Ranking minibinder variants against a SUKH-3 immunity protein

Covering a protein surface strips water from its polar groups, and a binder must repay that cost while fitting the shape beneath. The target here, a SUKH-3 immunity protein from Amycolatopsis, poses this problem across strands, loops and helices that mix charged and nonpolar residues. All structures and binding effects below are a computer model's plausible guesses, not measurements.

Target sequence: MAPEGDPAPRTALVEAMARAGIDTGAASWMSPVDSQLLVDRWKQEFGAQRYGTLVAVAPESGSVRDTLRPGVQPSWLAGPAEPVFVLFGEYAQTGLLVCGWPFLASNLTPLARADGNGFVATTRDWTGALVVDVEGDVLEVEAWGVFVSGAR

Starting binder, 89 residues: MKELLELLKEAIEKNGDVDPKPIKIDDKIIYVRASAYKKRENRFSMKMRLAKKVNGELKPGAYVRSAVDGDDEEALEDFVEDVINVVRR

This is the structural model for those sequences.
Amino acid sequence: MAPEGDPAPRTALVEAMARAGIDTGAASWMSPVDSQLLVDRWKQEFGAQRYGTLVAVAPESGSVRDTLRPGVQPSWLAGPAEPVFVLFGEYAQTGLLVCGWPFLASNLTPLARADGNGFVATTRDWTGALVVDVEGDVLEVEAWGVFVSGAR
Amino acid sequence: MKELLELLKEAIEKNGDVDPKPIKIDDKIIYVRASAYKKRENRFSMKMRLAKKVNGELKPGAYVRSAVDGDDEEALEDFVEDVINVVRR
């Protein structure tokens, strides 16, 4: 039986991050199993959806949406002091990336483009979410909770 | 289900975005934007952003994404079923 021709999804993503110049020394990977357990907990406790995308069932009055040019960071974007969990499109195979807000904030565009489609970031206890989508040459973003300045 | 699956396949064929389309699921009308991006030869990252029209404005809601092999019909159908279940929530 011939082996699969593609590299493992985490290996491919880590290589894409390296090509984008991302220094992952301040970040760590969860195993796919532990990642799925955490995602399942979010779904169970907070109504987050089953597959890949955390449903940002934002309070209707609480979310902020924006379209970002490359390299632009909006003034409303903030982050928590606690660890951030980043969910890429292939998180079932890669696991979640765990990092601090400063690392994530400094690498929004290159992380989103390393995935190719973007990512969802949240906290362990679902106190907010940041959804970053690659749309051609721009990023479309939506955030609520601890990822919005002044939102508490 | 069939309309969502066709929309997803359209996004895969375009290797890009499909404009929001109103889809009726049960008694609800949900606007669905489908996107797909080729990650490797036969591997696609894909997403659907769901929205409701409230007082003439689209209010974004659920956002579903996954990655599948492009020729894996069962995986495509599973994704569509997850989108339907999100709407039914």

Every edit is made in the binder, on the best design so far, called the template.

Binder Arg33 forms a salt bridge with target Glu135. Is changing arginine 33 to tyrosine predicted to improve on the template?

Prediction: No, a step backward. The variant cannot be placed reliably on the target, so its contacts are unknown. Losing the charge pair is a plausible cause.

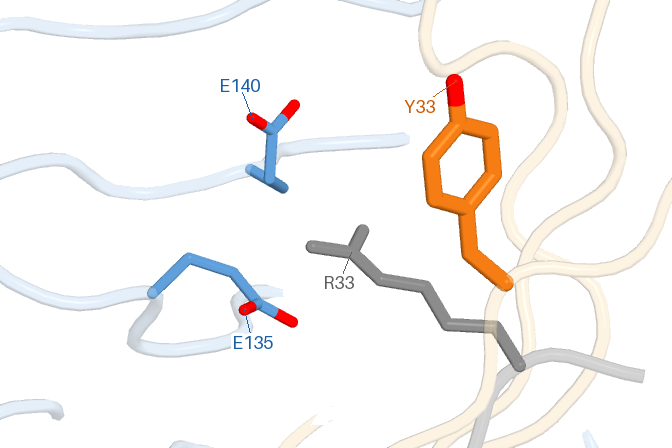
Arginine 33 to tyrosine near target Glu135 and Glu140, with the old side chain gray, the new one orange and target residues blue. Only one of the repeated predictions is pictured each time, with dashes for its possible hydrogen bonds; the text counts only contacts that most of the models share.

Binder Met46, in strand 3, grazes target Asn117. Would methionine 46 to glutamate be worth keeping?

Prediction: Not especially; computed binding barely changes. Glutamate makes the same glancing contact, suggesting that this side chain contributes little directly.

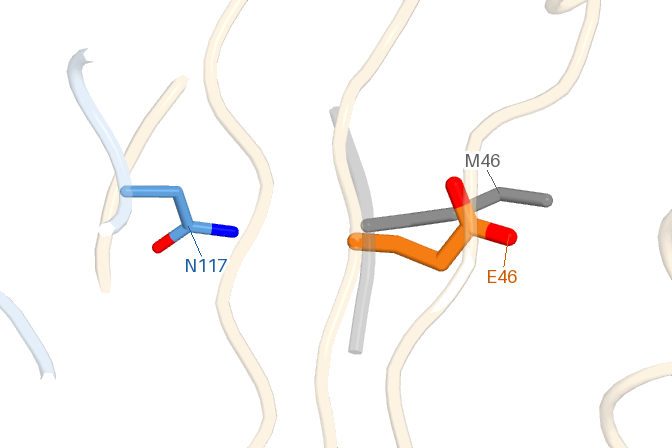
Methionine 46 to glutamate beside target Asn117.

Binder Tyr37 brushes target Gly116, while binder Ser66 has no steady partner. Would tyrosine 37 to glutamine with serine 66 to histidine be a gain or a loss?

Prediction: Neither one. Gln37 rests against target Gly116 and His66 just reaches target Gly89, contacts apparently too modest to matter.

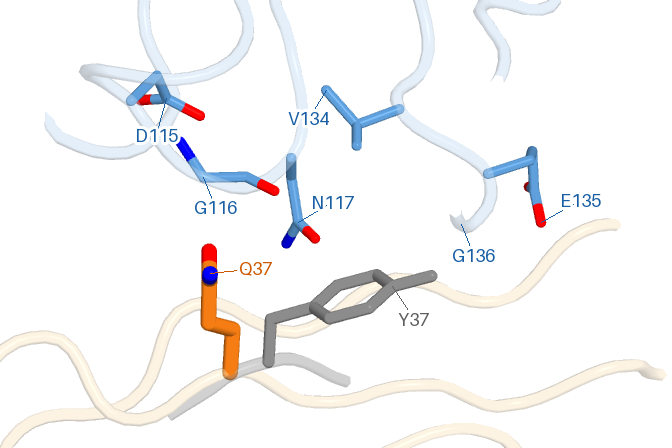
Tyrosine 37 to glutamine near target Asp115, Gly116 and Asn117.

Binder Ala67 lightly touches target Gly89 and Glu90. Does alanine 67 to isoleucine reduce the predicted hold?

Prediction: Yes, the modelled hold is reduced. No trustworthy bound arrangement emerges. A branched side chain may be too bulky beside this target loop.

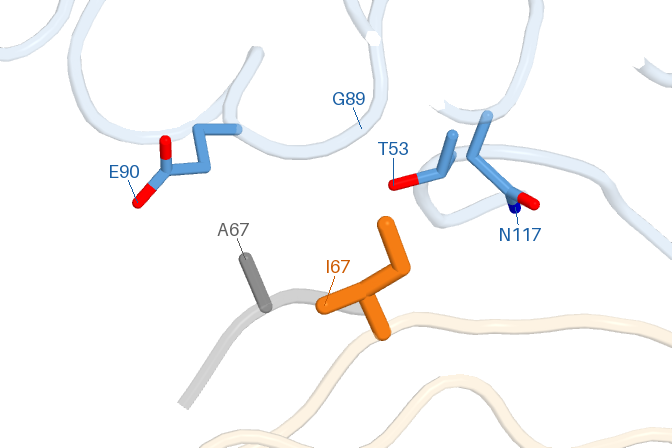
Alanine 67 to isoleucine near target Gly89 and Glu90.

In binder strand 4, Gly61 lacks a steady partner, and Arg65 skims target residues including Thr53, Phe119 and Val120. Does glycine 61 to leucine with arginine 65 to methionine leave predicted binding better or worse?

Prediction: Far better, and this becomes the template. Binder Leu61, Tyr63 and Met65 form backbone hydrogen bonds with target Ala58, Ala56 and Leu54, respectively, pairing the two strands. Met65 also meets target Gly89, and binder Val64 meets target Val55. Replacing glycine may steady the strand, while methionine probably suits the nonpolar surroundings better than arginine. Neither edit can be credited alone.

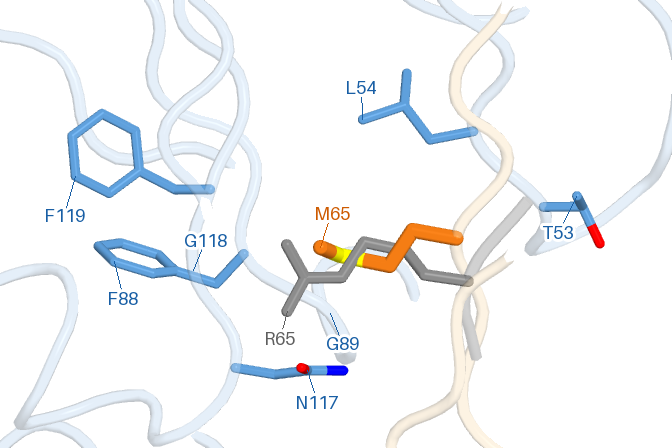
Arginine 65 to methionine near target Leu54, Phe88 and Gly89.

Binder Arg33 still pairs with target Glu135. Binder Asp82, in helix 2, forms a salt bridge with target Arg50 and a hydrogen bond with target Thr53. Is arginine 33 to asparagine with aspartate 82 to tyrosine an improvement?

Prediction: No, a large step backward. Asn33 has no lasting contact, Tyr82 lies against target Tyr51 and Gly52, and binder Leu61 loses its backbone bond. Removing both charge pairs probably hurts, though their shares are unknown.

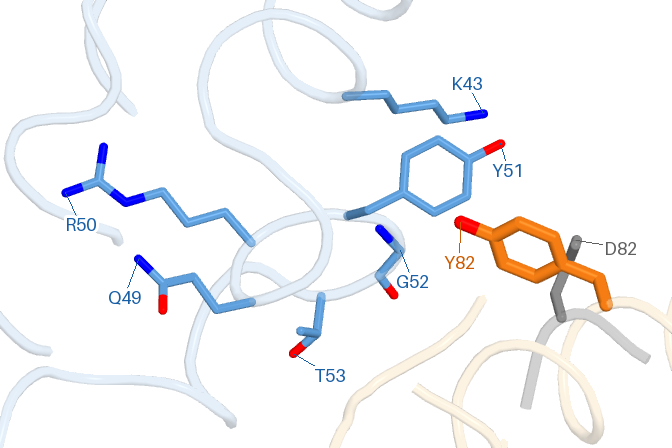
Aspartate 82 to tyrosine near target Arg50, Tyr51 and Gly52.

Binder Ala62 sits against target Val57. Binder Tyr63 pairs with target Ala56 and contacts target Val120, Val131 and Asp133. Would alanine 62 to phenylalanine with tyrosine 63 to methionine be worth keeping?

Prediction: No, expected binding declines. Phe62 meets target Thr53 instead, Met63 retains only target Asp133, and the backbone bonds at binder positions 61 and 63 disappear. Together the edits seem to disturb the strand pairing.

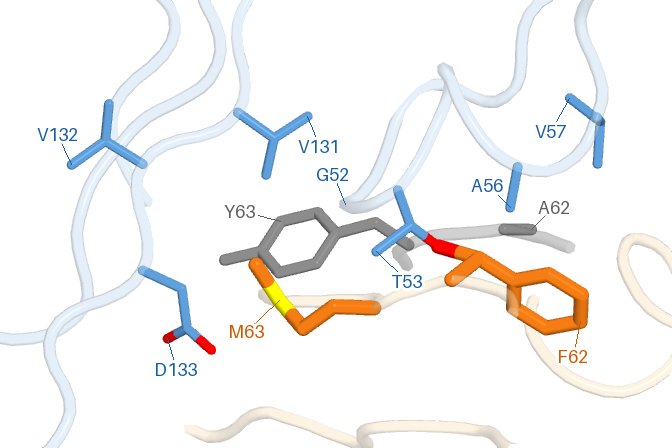
Alanine 62 to phenylalanine and tyrosine 63 to methionine near target Thr53, Val57 and Asp133.

Binder Arg40 lies against target Asp6 and pairs with target Glu90. Would arginine 40 to glutamate be a gain or a loss?

Prediction: A loss. Glu40 keeps neither contact, presumably because its negative charge is unwelcome among acidic neighbours.

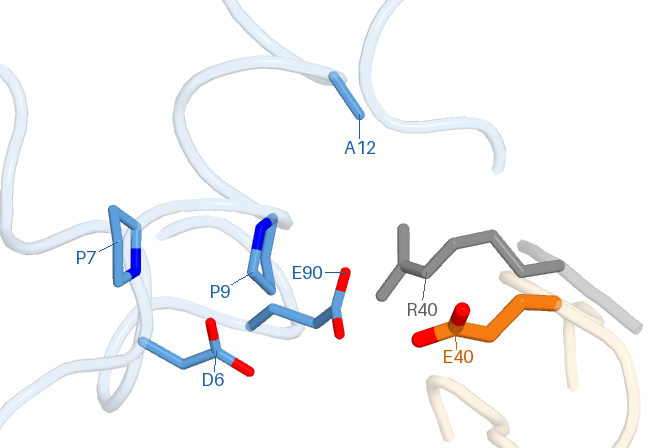
Arginine 40 to glutamate near target Asp6 and Glu90.

Binder Asp82 engages target Arg50 and Thr53, and binder Val86 rests on target Val55. Does aspartate 82 to leucine with valine 86 to asparagine reduce the predicted hold?

Prediction: Yes, the computed hold weakens. Leu82 touches target Gln49 and Thr53, while Asn86 scarcely reaches target Val55 and Val57. Binder Asp78 and Glu81 also release target Arg50. Lost charge pairing and poorer nonpolar contact may both contribute.

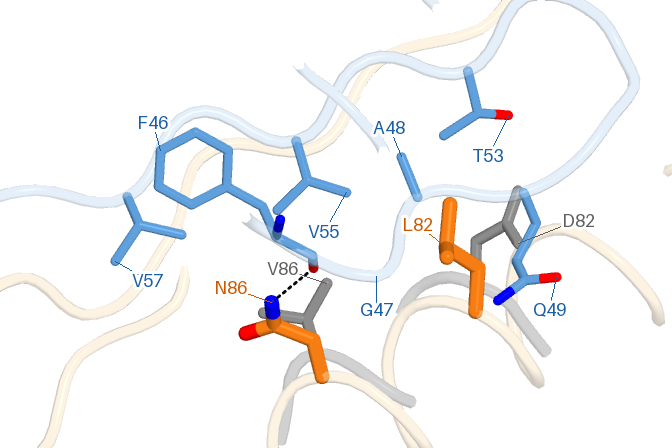
Aspartate 82 to leucine and valine 86 to asparagine near target Gln49, Thr53 and Val55.

Binder Glu41, in a loop, has no steady target contact, and binder Lys59 grazes target Glu60. Does glutamate 41 to glycine with lysine 59 to asparagine leave predicted binding better or worse?

Prediction: Worse. Neither new residue engages the target, and binder Asp78 and Glu81 lose contact with target Arg50. The local contacts do not explain this result.

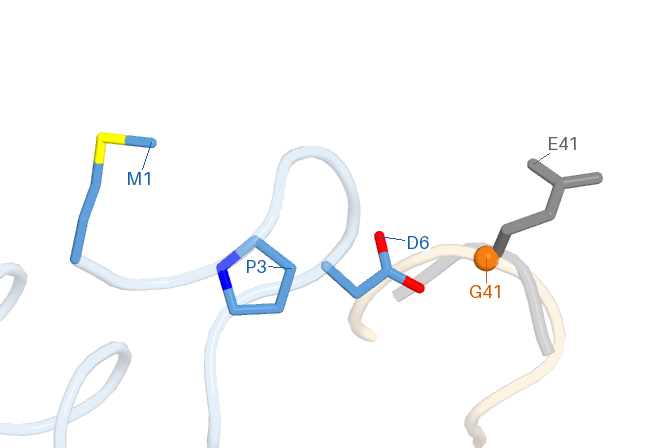
Glutamate 41 to glycine with target Met1, Pro3 and Asp6.

Binder Arg33 pairs with target Glu135, and binder Met46 brushes target Asn117. Is arginine 33 to lysine with methionine 46 to valine an improvement on the template?

Prediction: Yes, an improvement, and both edits carry forward. Lys33 keeps the salt bridge despite nearby target Arg65, and Val46 still only brushes target Asn117. Binder Lys59 gains a salt bridge with target Glu60, while binder Asp82 loses its bridge with target Arg50. Valine's preference for strands may help, but the cause is unresolved.

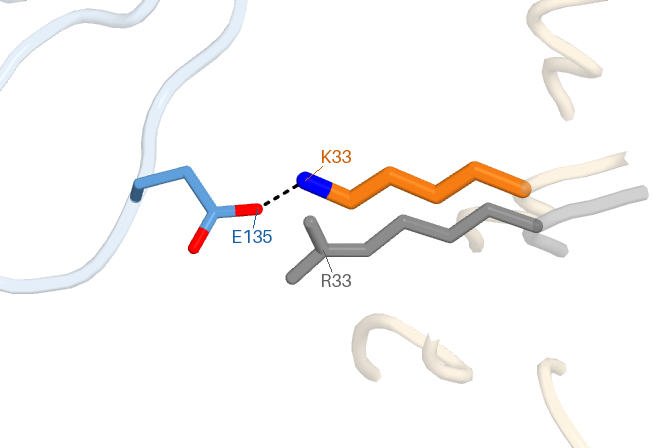
Arginine 33 to lysine beside target Glu135.

Binder Lys39 touches target Glu90 and forms a salt bridge and hydrogen bond with target Asp115. Binder Asp78 pairs with target Arg50. Would lysine 39 to glutamate with aspartate 78 to asparagine be worth keeping?

Prediction: No, modelled binding declines. Glu39 faces like charges on target Glu90 and Asp115, and Asn78 moves to target Tyr51. Repulsion is a likely contributor, though it is not tested alone.

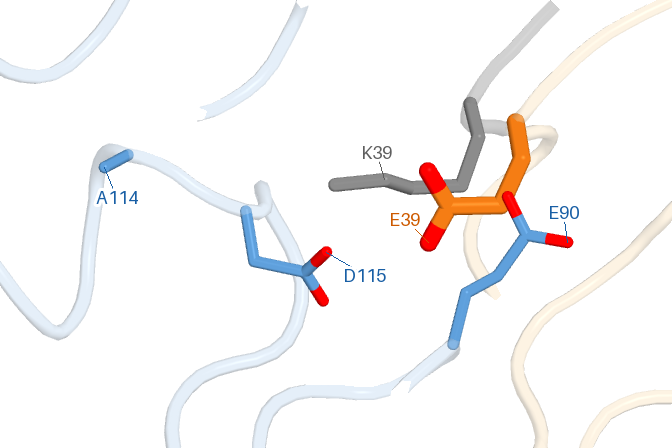
Lysine 39 to glutamate near target Glu90 and Asp115.

Binder Pro60, in strand 4, leans on target Glu142. Would proline 60 to threonine be a gain or a loss?

Prediction: A gain, and this becomes the template. Thr60 keeps that contact and adds a hydrogen bond to target Glu142, while binder Asp82 regains its salt bridge. Threonine probably helps by offering a hydroxyl group and fitting a strand more comfortably than proline.

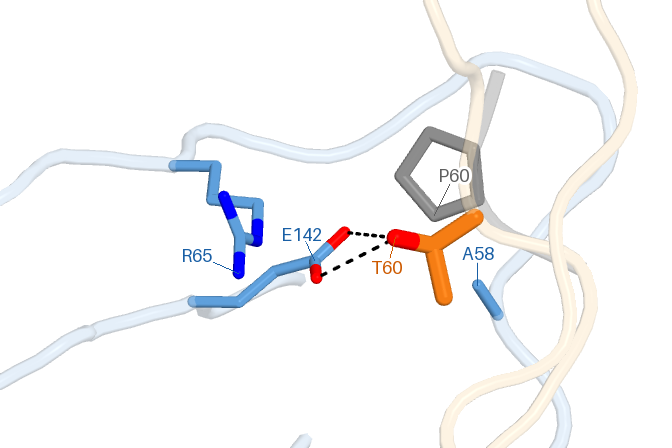
Proline 60 to threonine near target Ala58, Arg65 and Glu142.

Binder Met65 nestles among target Leu54, Leu87, Phe88, Gly89, Tyr91 and Val120, and binder Ser66 hydrogen bonds to target Gly52 and Thr53. Does methionine 65 to phenylalanine with serine 66 to glycine reduce the predicted hold?

Prediction: No, the expected hold is about the same. Phe65 preserves the backbone bond and contacts target Phe88, Gly89, Phe119 and Val120. Gly66 gives up serine's bonds, but binder Ala67 gains a backbone bond with target Gly89. Gains and losses appear to cancel.

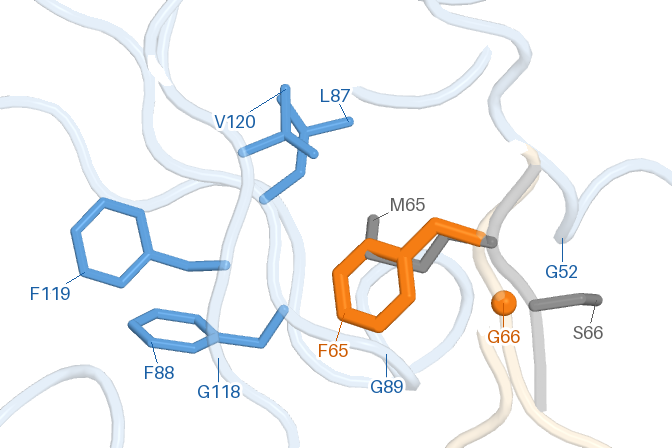
Methionine 65 to phenylalanine and serine 66 to glycine near target Gly52, Phe88 and Val120.

Binder Val64 sits against target Val55. Does valine 64 to alanine leave predicted binding better or worse?

Prediction: Neither; it looks about equal. Ala64 only skims target Leu54 and Val55, while binder Phe79 gains contact with target Thr53. The larger side chain seems dispensable.

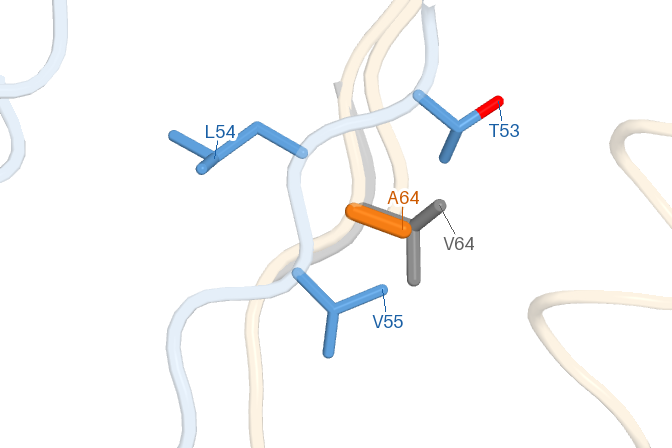
Valine 64 to alanine near target Leu54 and Val55.

Binder Asp78 rests against target Arg50 in a salt bridge. Is aspartate 78 to threonine an improvement?

Prediction: No, roughly equal. Thr78 keeps the contact without the charge pair, perhaps because binder Glu81 and Asp82 already satisfy that arginine.

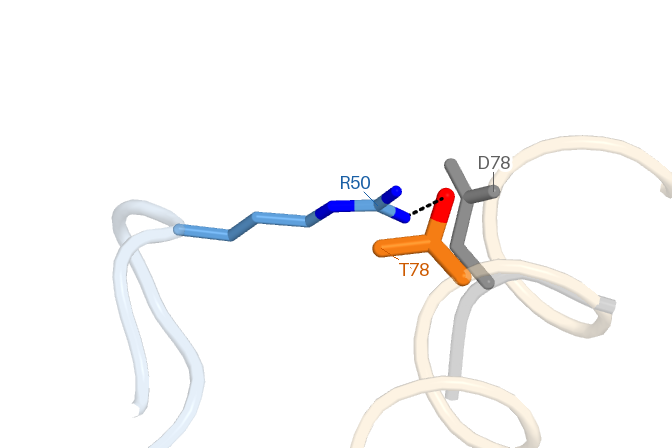
Aspartate 78 to threonine beside target Arg50.

Binder Ala62 lies against target Val57. Would alanine 62 to glutamate be worth keeping?

Prediction: No, computed binding declines sharply. The binder shifts on the target, leaving Glu62 in faint contact with target Arg50, Gly52 and Thr53. A longer, charged side chain probably cannot occupy alanine's snug, nonpolar place.

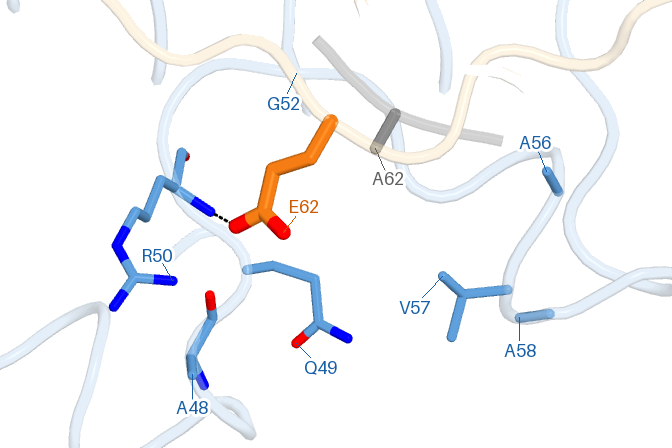
Alanine 62 to glutamate near target Arg50, Gly52 and Val57.

The best design overall combines glycine 61 to leucine, arginine 65 to methionine, arginine 33 to lysine, methionine 46 to valine and proline 60 to threonine. It is predicted to bind far better than the start, with a confidently modelled interface.

Final sequence: MKELLELLKEAIEKNGDVDPKPIKIDDKIIYVKASAYKKRENRFSVKMRLAKKVNGELKTLAYVMSAVDGDDEEALEDFVEDVINVVRR

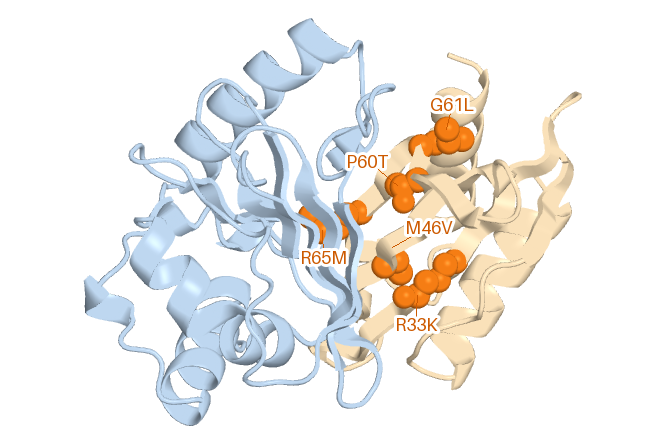
The final complex, with the target pale blue, the binder pale orange and side chains that differ from the start as orange spheres.

The predictions favor a binder whose positions 61, 63 and 65 pair through the backbone with target Ala58, Ala56 and Leu54. Along that binder strand, they favor threonine at 60, leucine at 61 together with a large nonpolar residue at 65, and retaining Tyr63 and the small alanines at 62 and 67.

Around the strand, they favor positive binder residues at 33, 39 and 40, facing target Glu135, Asp115 and Glu90. On the binder helix, they favor keeping an acid at 82 near target Arg50 alongside a nonpolar residue at 86 against target Val55. Binder positions 37, 46, 64, 66 and 78 tolerate some change. The predictions argue against adding bulk at 62 or 67, placing an acid at 62, and removing or reversing the positive charges that meet the target's acids.